# Side-chain swaps in a minibinder against an EthD domain-containing protein

A lone leucine, set among small alanines and bordered by charged side chains, marked the helical site on this bacterial EthD domain-containing protein.

Target sequence: MFKIIMLVKKKTELDTEAFIARWQQHSEKVLGLKDVLNIRHYAKTLPFQAGAQPATQRGTLPFAFDAMGELWYDSRDDFQRARETEAGQAALAALREDEAEFVDLQHSVMWFGEEERVI

Starting minibinder, 87 residues: MLSEEELRKVRREFMNIWADIYIEAQKKGLSTKEAAGLAKGVLKFKKEVKKNRDAELAEKFMKEAKELLKKFEKMSKEELKEYLKKR

The two are predicted to dock like this:
């Protein structure tokens, strides 16, 4: 499946609780717009121990973000076609305006991938 | 005349209302095309305000968009479909 991953920095004026609550409101809007955007799945991932990482045990870089969001599409074509309609463009704009209220986009990372489910 | 920051805030509010109309229509069982049709007027208001940068026009169209949402919230699926036919 085609997917979008965002490693999210929250806006500094939000504490963790406020960020989680605000993201809950955002995810309800995503759910209401999923069909016009061809979104198959949407997942939110919070750190298990707020900011804590296994990096010390594994020698990896520390997690420098507050959360992760993930979107799935059946295909890259489904992703692309949704963005080519007026309604799809409007839905994307609505979600982006809402996202800008709680996400620090300048310090967040977004990338695209093809997910292989091994199990 | 609206500044770039004021236009951004106005745009955000119009897109929130657009989404609320769209979601309301889908909850009532309208198709994606029908829901987009009901919300289309909000996109027209947004475009006109951006073109003119007029604060009085923005306030007027914001009020009209909110009234449309309230109107559609009170209408049945069948009434909404009839509304679309007349437009």
């Amino acid at each position: 499946m085609f997917k979008i991953i965002m490693l999210v920095k929250k806006k500094t004026e939000l504490d963790t609780e406020a960020f989680i609550a605000r993201w809950q409101q955002h995810s309800e809007k995503v759910l209401g717009l999923k069909d016009v955007l061809n979104i198959r799945h949407y997942a939110k991932t919070l750190p298990f121990q707020a900011g804590a990482q296994p990096a010390t045990q594994r020698g990896t870089l520390p997690f420098a973000f507050d959360a992760m969001g993930e979107l799935w599409y059946d295909s890259r074509d489904d992703f692309q076609r949704a963005r080519e309609t007026e309604a799809g463009q409007a839905a994307l704009a609505a979600l982006r305006e809402d996202e800008a209220e709680f996400v620090d986009l300048q310090h967040s990372v977004m990338w695209f991938g093809e997910e292989e489910r091994v199990i | 005349m609206l500044s770039e920051e004021e236009l951004r805030k106005v745009r955000r509010e119009f897109m929130n209302i657009w989404a609320d109309i769209y979601i309301e229509a889908q909850k009532k069982g309208l198709s994606t095309k029908e829901a987009a049709g009901l919300a289309k007027g909000v996109l027209k208001f947004k475009k006109e305000v951006k073109k003119n940068r007029d604060a009085e026009l923005a306030e007027k169209f914001m009020k009209e968009a909110k009234e449309l949402l309230k109107k559609f919230e009170k209408m049945s699926k069948e009434e909404l479909k009839e509304y679309l036919k007349k437009r």

All structures and effects reported here came from computational prediction, and none was measured.

At the start, the binder's first helix laid M15 and W18 over a patch formed by target A90, A91 and A94, while Y22 and I23 covered the leucine, target L33. Binder R11 and R12 formed salt bridges with target E97. From the second helix, L43 and K47 met target E86. Throughout, residues belong to the binder unless labelled as the target's.

## Design 1: E4K/R11Y/M15A/N16S

E4K/R11Y/M15A/N16S was computed to be unfavorable, so the starting design remained the running best. The swaps removed the R11 salt bridge to target E97, the N16 hydrogen bond to target K29, and the methionine that had spanned target A90, A94 and E97. E4 had made no lasting contact. The variant could not be placed reliably, and no single swap could be blamed.

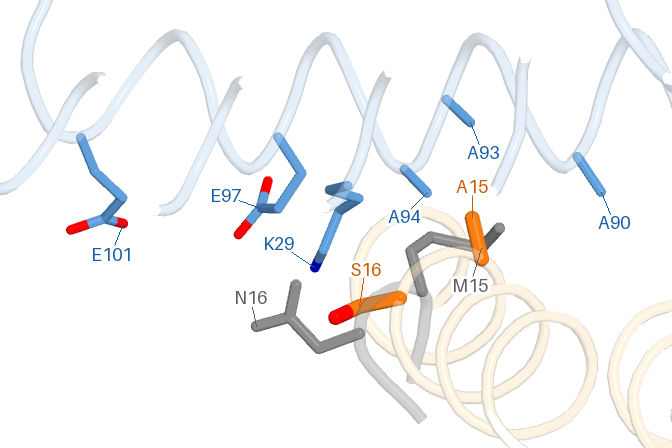
M15A and N16S near target K29, A90, A94 and E97, with old side chains gray, new ones orange and target residues blue. In every panel, a dashed line is a polar contact in that particular model; the text counts only contacts that most of the models share.

## Design 2: R12H/W18A/A19Y/L43H

R12H/W18A/A19Y/L43H was a far poorer predicted binder than the start, with no dependable bound structure. R12 had paired with target E97 and E101, which a shorter, mostly neutral histidine would do less readily. W18A stripped the ring from target A90 and A91, A19Y added bulk beside target K29, and L43H put a polar ring where leucine had met target E86 and A90.

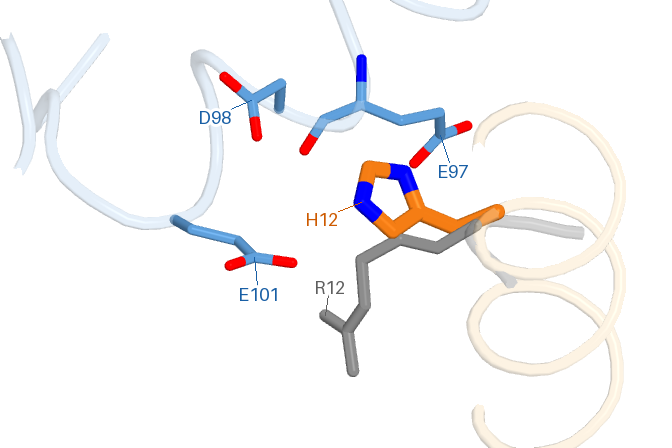
R12H overlaid on the earlier pose, with target E97, D98 and E101.

## Design 3: M15A/W18F/T32Q/A36I

M15A/W18F/T32Q/A36I was computed to be favorable and became the running best. F18 covered target A87 as well as A90 and A91, while A15 touched only target A90. On the second helix, Q32 and I36 turned glancing contacts into packing against target D35 and A87, respectively. A19 gained target L33 and L43 gained target A87, although the salt bridges from R11 to target E97 and from R12 to target E101 were lost.

Alanines offer a flat, nonpolar surface, and a closer fit around target A87 plausibly outweighed the lost charge pairs. The credit belonged to the four swaps together.

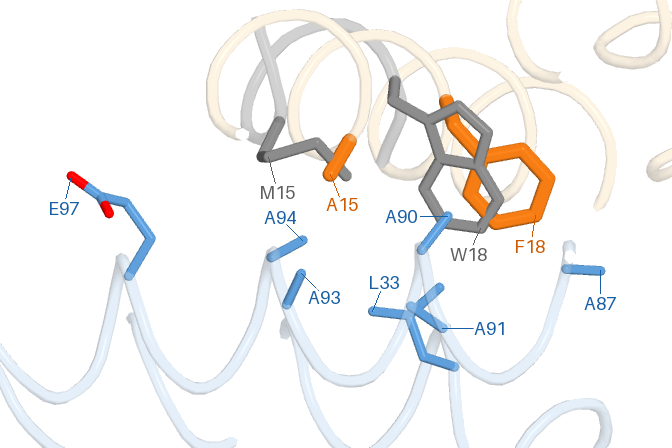
W18F and M15A with target L33, A87, A90, A91 and A94.

## Design 4: A15Q/A19E/L43K/K47Q

A15Q/A19E/L43K/K47Q was computed to be strongly unfavorable relative to design 3. Polar or charged groups replaced A15 on target A90, A19 on target L33 and L43 on target E86 and A87, and K47Q removed the charge paired with target E86. No reliable complex emerged, possibly because polar groups are costly to bury against nonpolar surface.

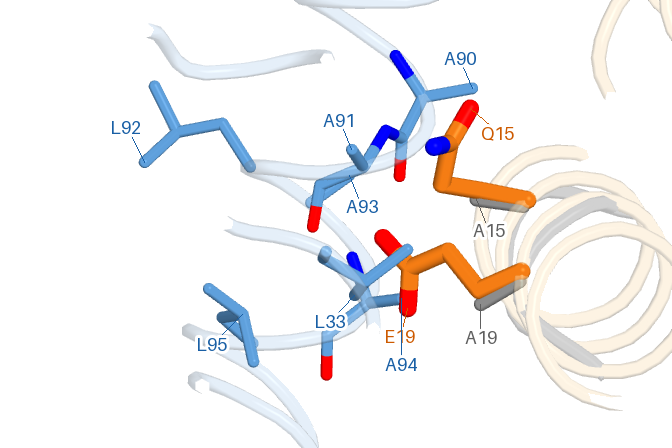
A19E and A15Q overlaid on the earlier pose, with target L33, A90, A91 and A94.

## Design 5: N16F/D20W/I23M/Q32R

N16F/D20W/I23M/Q32R gave a much poorer predicted binder than design 3, and its placement was uncertain. N16 and D20, which had only grazed target K29, became large aromatics. Longer chains replaced I23 on target K29, G32 and L33, and Q32 on target D35. The combined bulk may have held the helices off the surface.

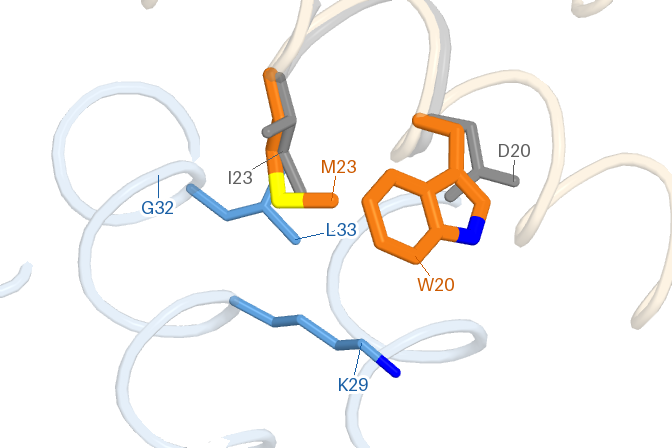
I23M and D20W with target K29, G32 and L33.

## Design 6: F18L

The single swap F18L was computed to be strongly unfavorable, and design 3 stayed the running best. Phenylalanine had lain across target A87, A90 and A91, whereas the leucine variant had no well-defined position on the target. Hydrophobicity alone therefore seemed insufficient here. A broad, flat ring can probably cover neighboring alanine methyl groups in a way that a smaller, branched chain cannot.

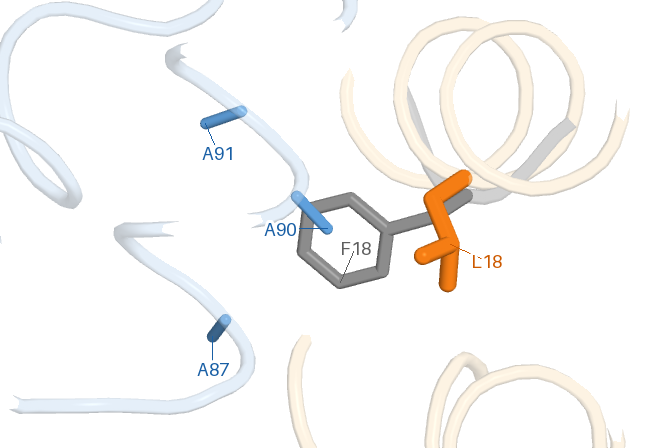
F18L overlaid on the earlier pose, with target A87, A90 and A91.

## Design 7: A15M/I23S/Q26R/Q32D

With A15M/I23S/Q26R/Q32D, design 3 turned into a far poorer predicted binder that lacked a trustworthy pose. I23S removed nonpolar cover from target G32 and L33, and Q32D brought a like charge toward target D35. Either could have hurt, but neither was separable from the return of methionine over target A90 or the replacement of Q26, which had skimmed target G32 and D35.

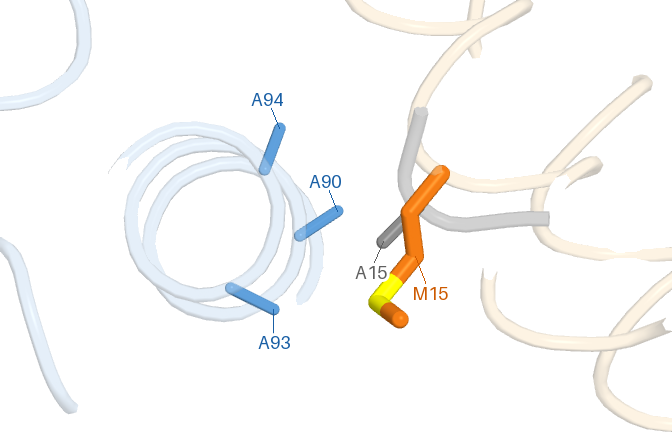
A15M with target A90, A93 and A94.

## Design 8: R12F/A15F/Q26T/I36V

R12F/A15F/Q26T/I36V was computed to be highly unfavorable against design 3. R12 gave up the charge that had paired with target E97, and a large ring replaced the methyl group on target A90. The other swaps shortened the side chain on target A87 and the one brushing target G32 and D35. Crowding at position 15 was a plausible cause, though the geometry was too uncertain to show it.

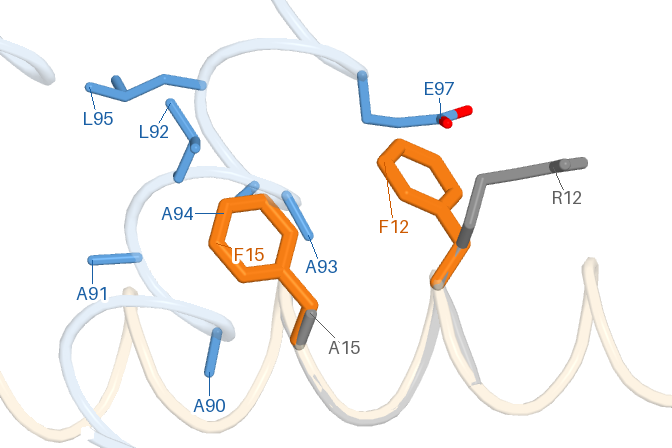
A15F and R12F overlaid on the earlier pose, with target A90, A93, A94 and E97.

## Design 9: A19G/Q32W/L43Y/K47R

A19G/Q32W/L43Y/K47R yielded a much poorer predicted binder than design 3, without a credible docked arrangement. Glycine removed the methyl group resting on target L33 and may have loosened the helix. Large aromatics replaced Q32 at target D35 and L43 at target E86 and A87. K47R kept the positive charge facing target E86, but its own effect could not be isolated.

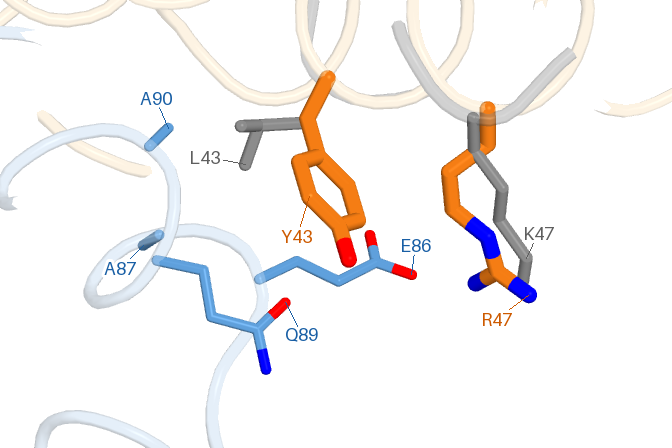
L43Y and K47R overlaid on the earlier pose, with target E86, A87, Q89 and A90.

## Design 10: D20Q

D20Q was computed to be about neutral and was not carried forward. D20 had only brushed target K29, and Q20 made no persistent contact. Although aspartate and lysine carry opposite charges, this pair had not formed a salt bridge, which probably explained why the charge was dispensable.

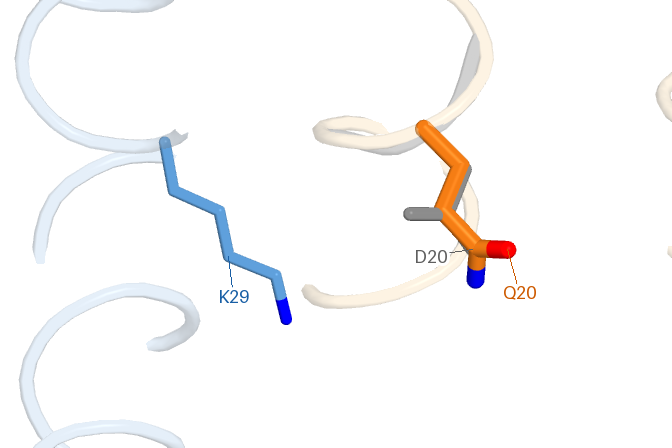
D20Q with target K29.

## Design 11: N16S/F18W/Q32D/I36A

N16S/F18W/Q32D/I36A was a far poorer predicted binder than design 3. W18 still covered target A87, A90 and A91, but D32 left target D35, consistent with charge repulsion, and A36 scarcely reached target A87. A15 lost target A90, A19 lost target L33, and L43 shifted from target A87 to A90.

A hydrogen bond from S16 to target K29 and a salt bridge from R12 to target E101 did not compensate. As in design 3, close packing appeared to matter more than these polar links.

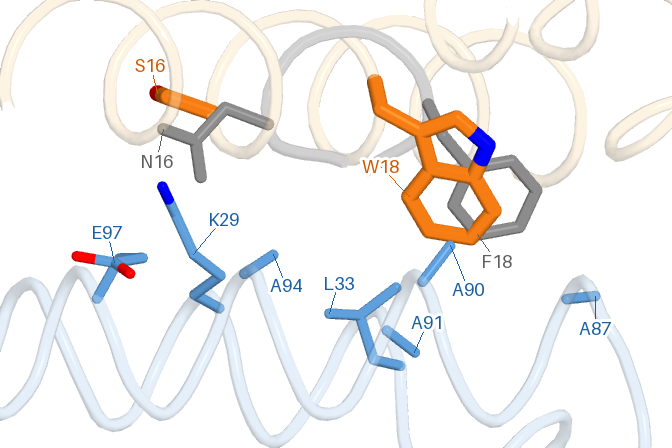
F18W and N16S with target K29, L33, A87, A90 and A91.

## Design 12: Q26R

Q26R alone produced a better predicted binder, which replaced design 3 as the running best. Glutamine had just skimmed target G32 and D35, whereas arginine formed a salt bridge with target D35. Its length and positive charge probably accounted for the gain, which came despite I23 losing contact with target K29. The same swap had been part of design 7, where its companions apparently masked its value.

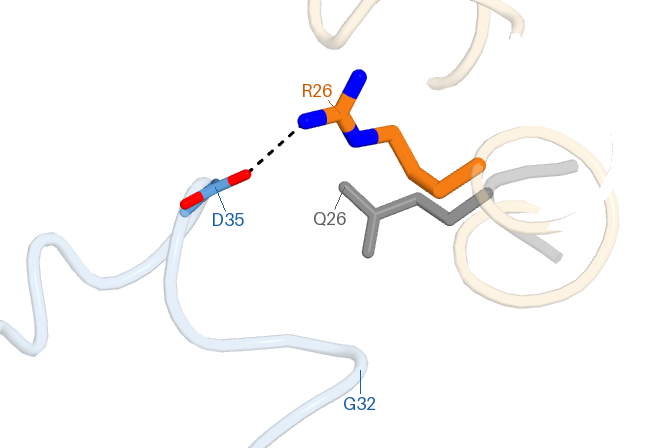
Q26R with target G32 and D35.

## Design 13: R12M/A15W/N16I/A19Y

R12M/A15W/N16I/A19Y was computed to be strongly unfavorable relative to design 12. Large aromatics replaced the alanines on target A90 and L33, where there was probably little spare room. R12M also abolished the salt bridge to target E97, and N16I made a marginal polar contact residue hydrophobic. The prediction did not settle on a binding mode.

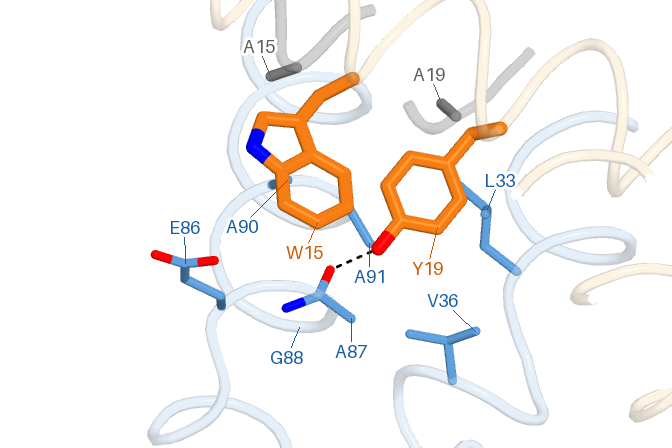
A19Y and A15W with target L33, V36, A87, A90 and A91.

## Design 14: A15V/N16S/F18M/L43E

A15V/N16S/F18M/L43E made a much poorer predicted binder than design 12, with no secure placement. F18M took the ring off target A87, A90 and A91, echoing design 6, and L43E introduced an acid that target E86 could repel. The effects of a branched valine at target A90 and of shortening the lightly engaged N16 remained unresolved.

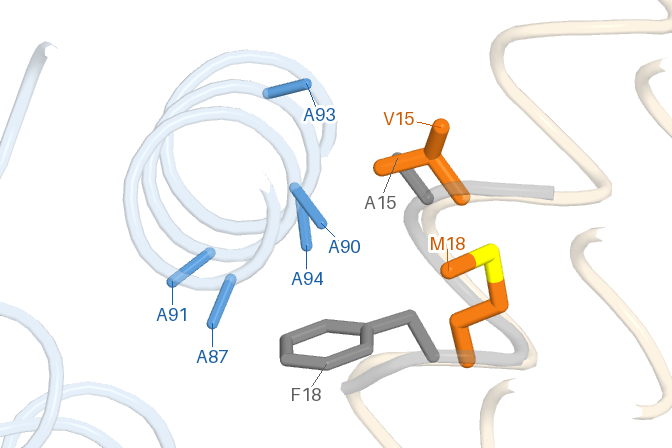
A15V and F18M with target A87, A90, A91, A93 and A94.

## Design 15: M1G

M1G left predicted binding essentially unchanged, and design 12 remained the running best. Neither methionine nor glycine at this terminal loop position engaged the target steadily. I23 regained its contact with target K29 to no evident benefit, suggesting that this contact mattered little.

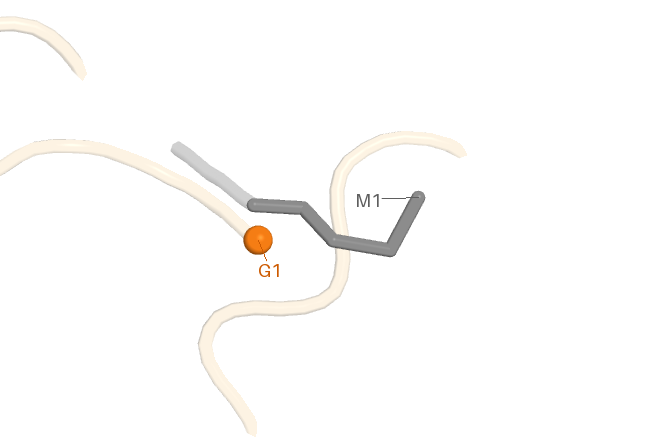
M1G, with no target residue near enough to be drawn.

## Design 16: N16H/I23S/Q32M/L43V

N16H/I23S/Q32M/L43V was computed to be highly unfavorable against design 12. I23S and L43V shrank the side chains covering target G32 and L33 and target E86 and A87, respectively. Q32M removed the amide beside target D35, while N16 had been only lightly involved. Thinner packing from both helices may have been why no dependable complex was obtained.

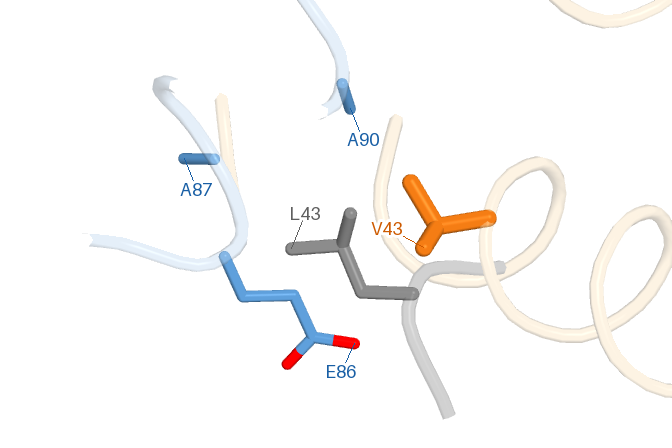
L43V with target E86, A87 and A90.

## Design 17: A15W/N16H/Y22F/L43H

The A15W/N16H/Y22F/L43H variant was a far poorer predicted binder than design 12 and could not be positioned with confidence. Y22F kept the ring that had rested on target L33 and V36 but dropped its hydroxyl, and N16H altered a marginal contact. Tryptophan over target A90 and histidine at target E86 and A87 were more drastic changes, and seemed the likelier causes.

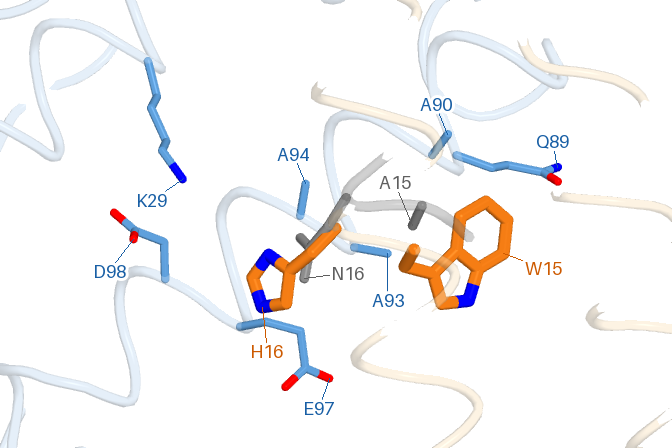
A15W and N16H with target K29, A90, A93, A94 and E97.

## Design 18: R11Y/A15S/K50M/L80Q

R11Y/A15S/K50M/L80Q was computed to be favorable, and all four swaps entered the running best. R11 had no longer made steady contact, whereas Y11 lay against target A93, extending coverage of the alanine patch. S15 was small enough to retain contact with target A90. R12 traded its salt bridge with target E97 for packing, N16 gained a hydrogen bond to that glutamate, and Q32 gained one to the backbone of target D35.

Positions 50 and 80 stayed off the interface, so contacts did not explain any part they played. R11Y had also appeared in design 1, but among different swaps and at the cost of a salt bridge.

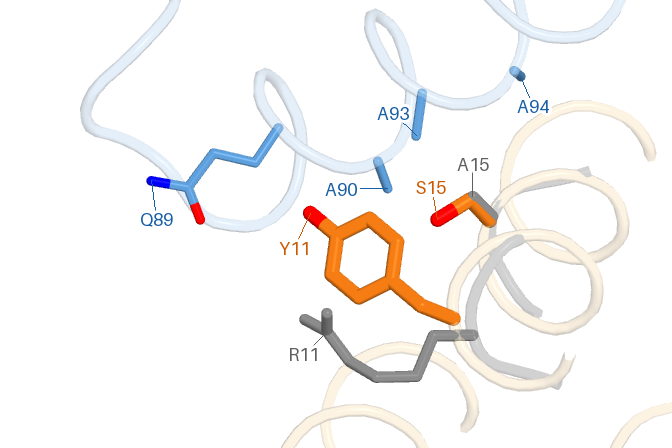
A15S and R11Y with target Q89, A90, A93 and A94.

## Design 19: S15M/I21H/I23S/R26K

S15M/I21H/I23S/R26K gave a much poorer predicted binder than design 18, with an unreliable pose. Methionine added bulk over target A90, and serine again replaced the isoleucine on target G32 and L33. Lysine kept the charge facing target D35 but lacked arginine's reach. I21 had made no lasting target contact, so the role of its swap was unclear.

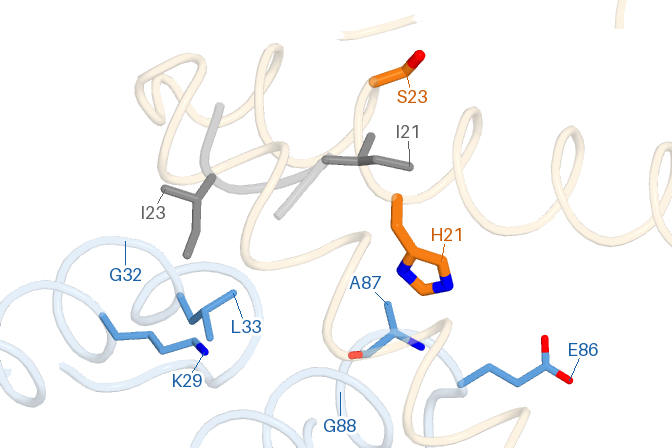
I23S and I21H overlaid on the earlier pose, with target K29, G32, L33 and A87.

## The overall best design

Design 18 was the best overall and a far better predicted binder than the start, from which it differed by R11Y/M15S/W18F/Q26R/T32Q/A36I/K50M/L80Q. Its interface was modelled with confidence and included a hydrogen bond from Y22 to target D35.

Final sequence: MLSEEELRKVYREFSNIFADIYIEARKKGLSQKEAIGLAKGVLKFKKEVMKNRDAELAEKFMKEAKELLKKFEKMSKEEQKEYLKKR

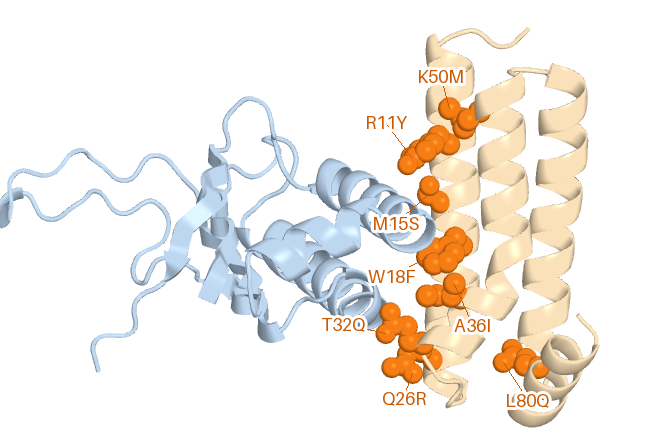
The final complex, with the target pale blue, the binder pale orange and side chains that differ from the start as orange spheres.

## What the target wanted from a binder

The predictions favored close nonpolar coverage of the target's alanine patch. An aromatic ring at position 18 had the most direct support, with phenylalanine spanning target A87, A90 and A91. Around it, the best design had aliphatic I36 and L43 on target A87, Y11 on target A93, and Y22 and I23 on target L33. Small residues suited position 15 (alanine or serine) and position 19 (alanine), although these surrounding preferences were inferred from combined swaps.

At the acidic rim, the predictions favored arginine at position 26 opposite target D35, accompanied by a neutral hydrogen-bonding Q32, by K47 at target E86, and by R12 and N16 at target E97. Positions 1 and 20 tolerated the swaps tried. The disfavored designs suggested avoiding loss of the ring at 18, bulk at 15 or 19, small or polar replacements at 23 and 43, and acidic side chains facing target D35 or E86.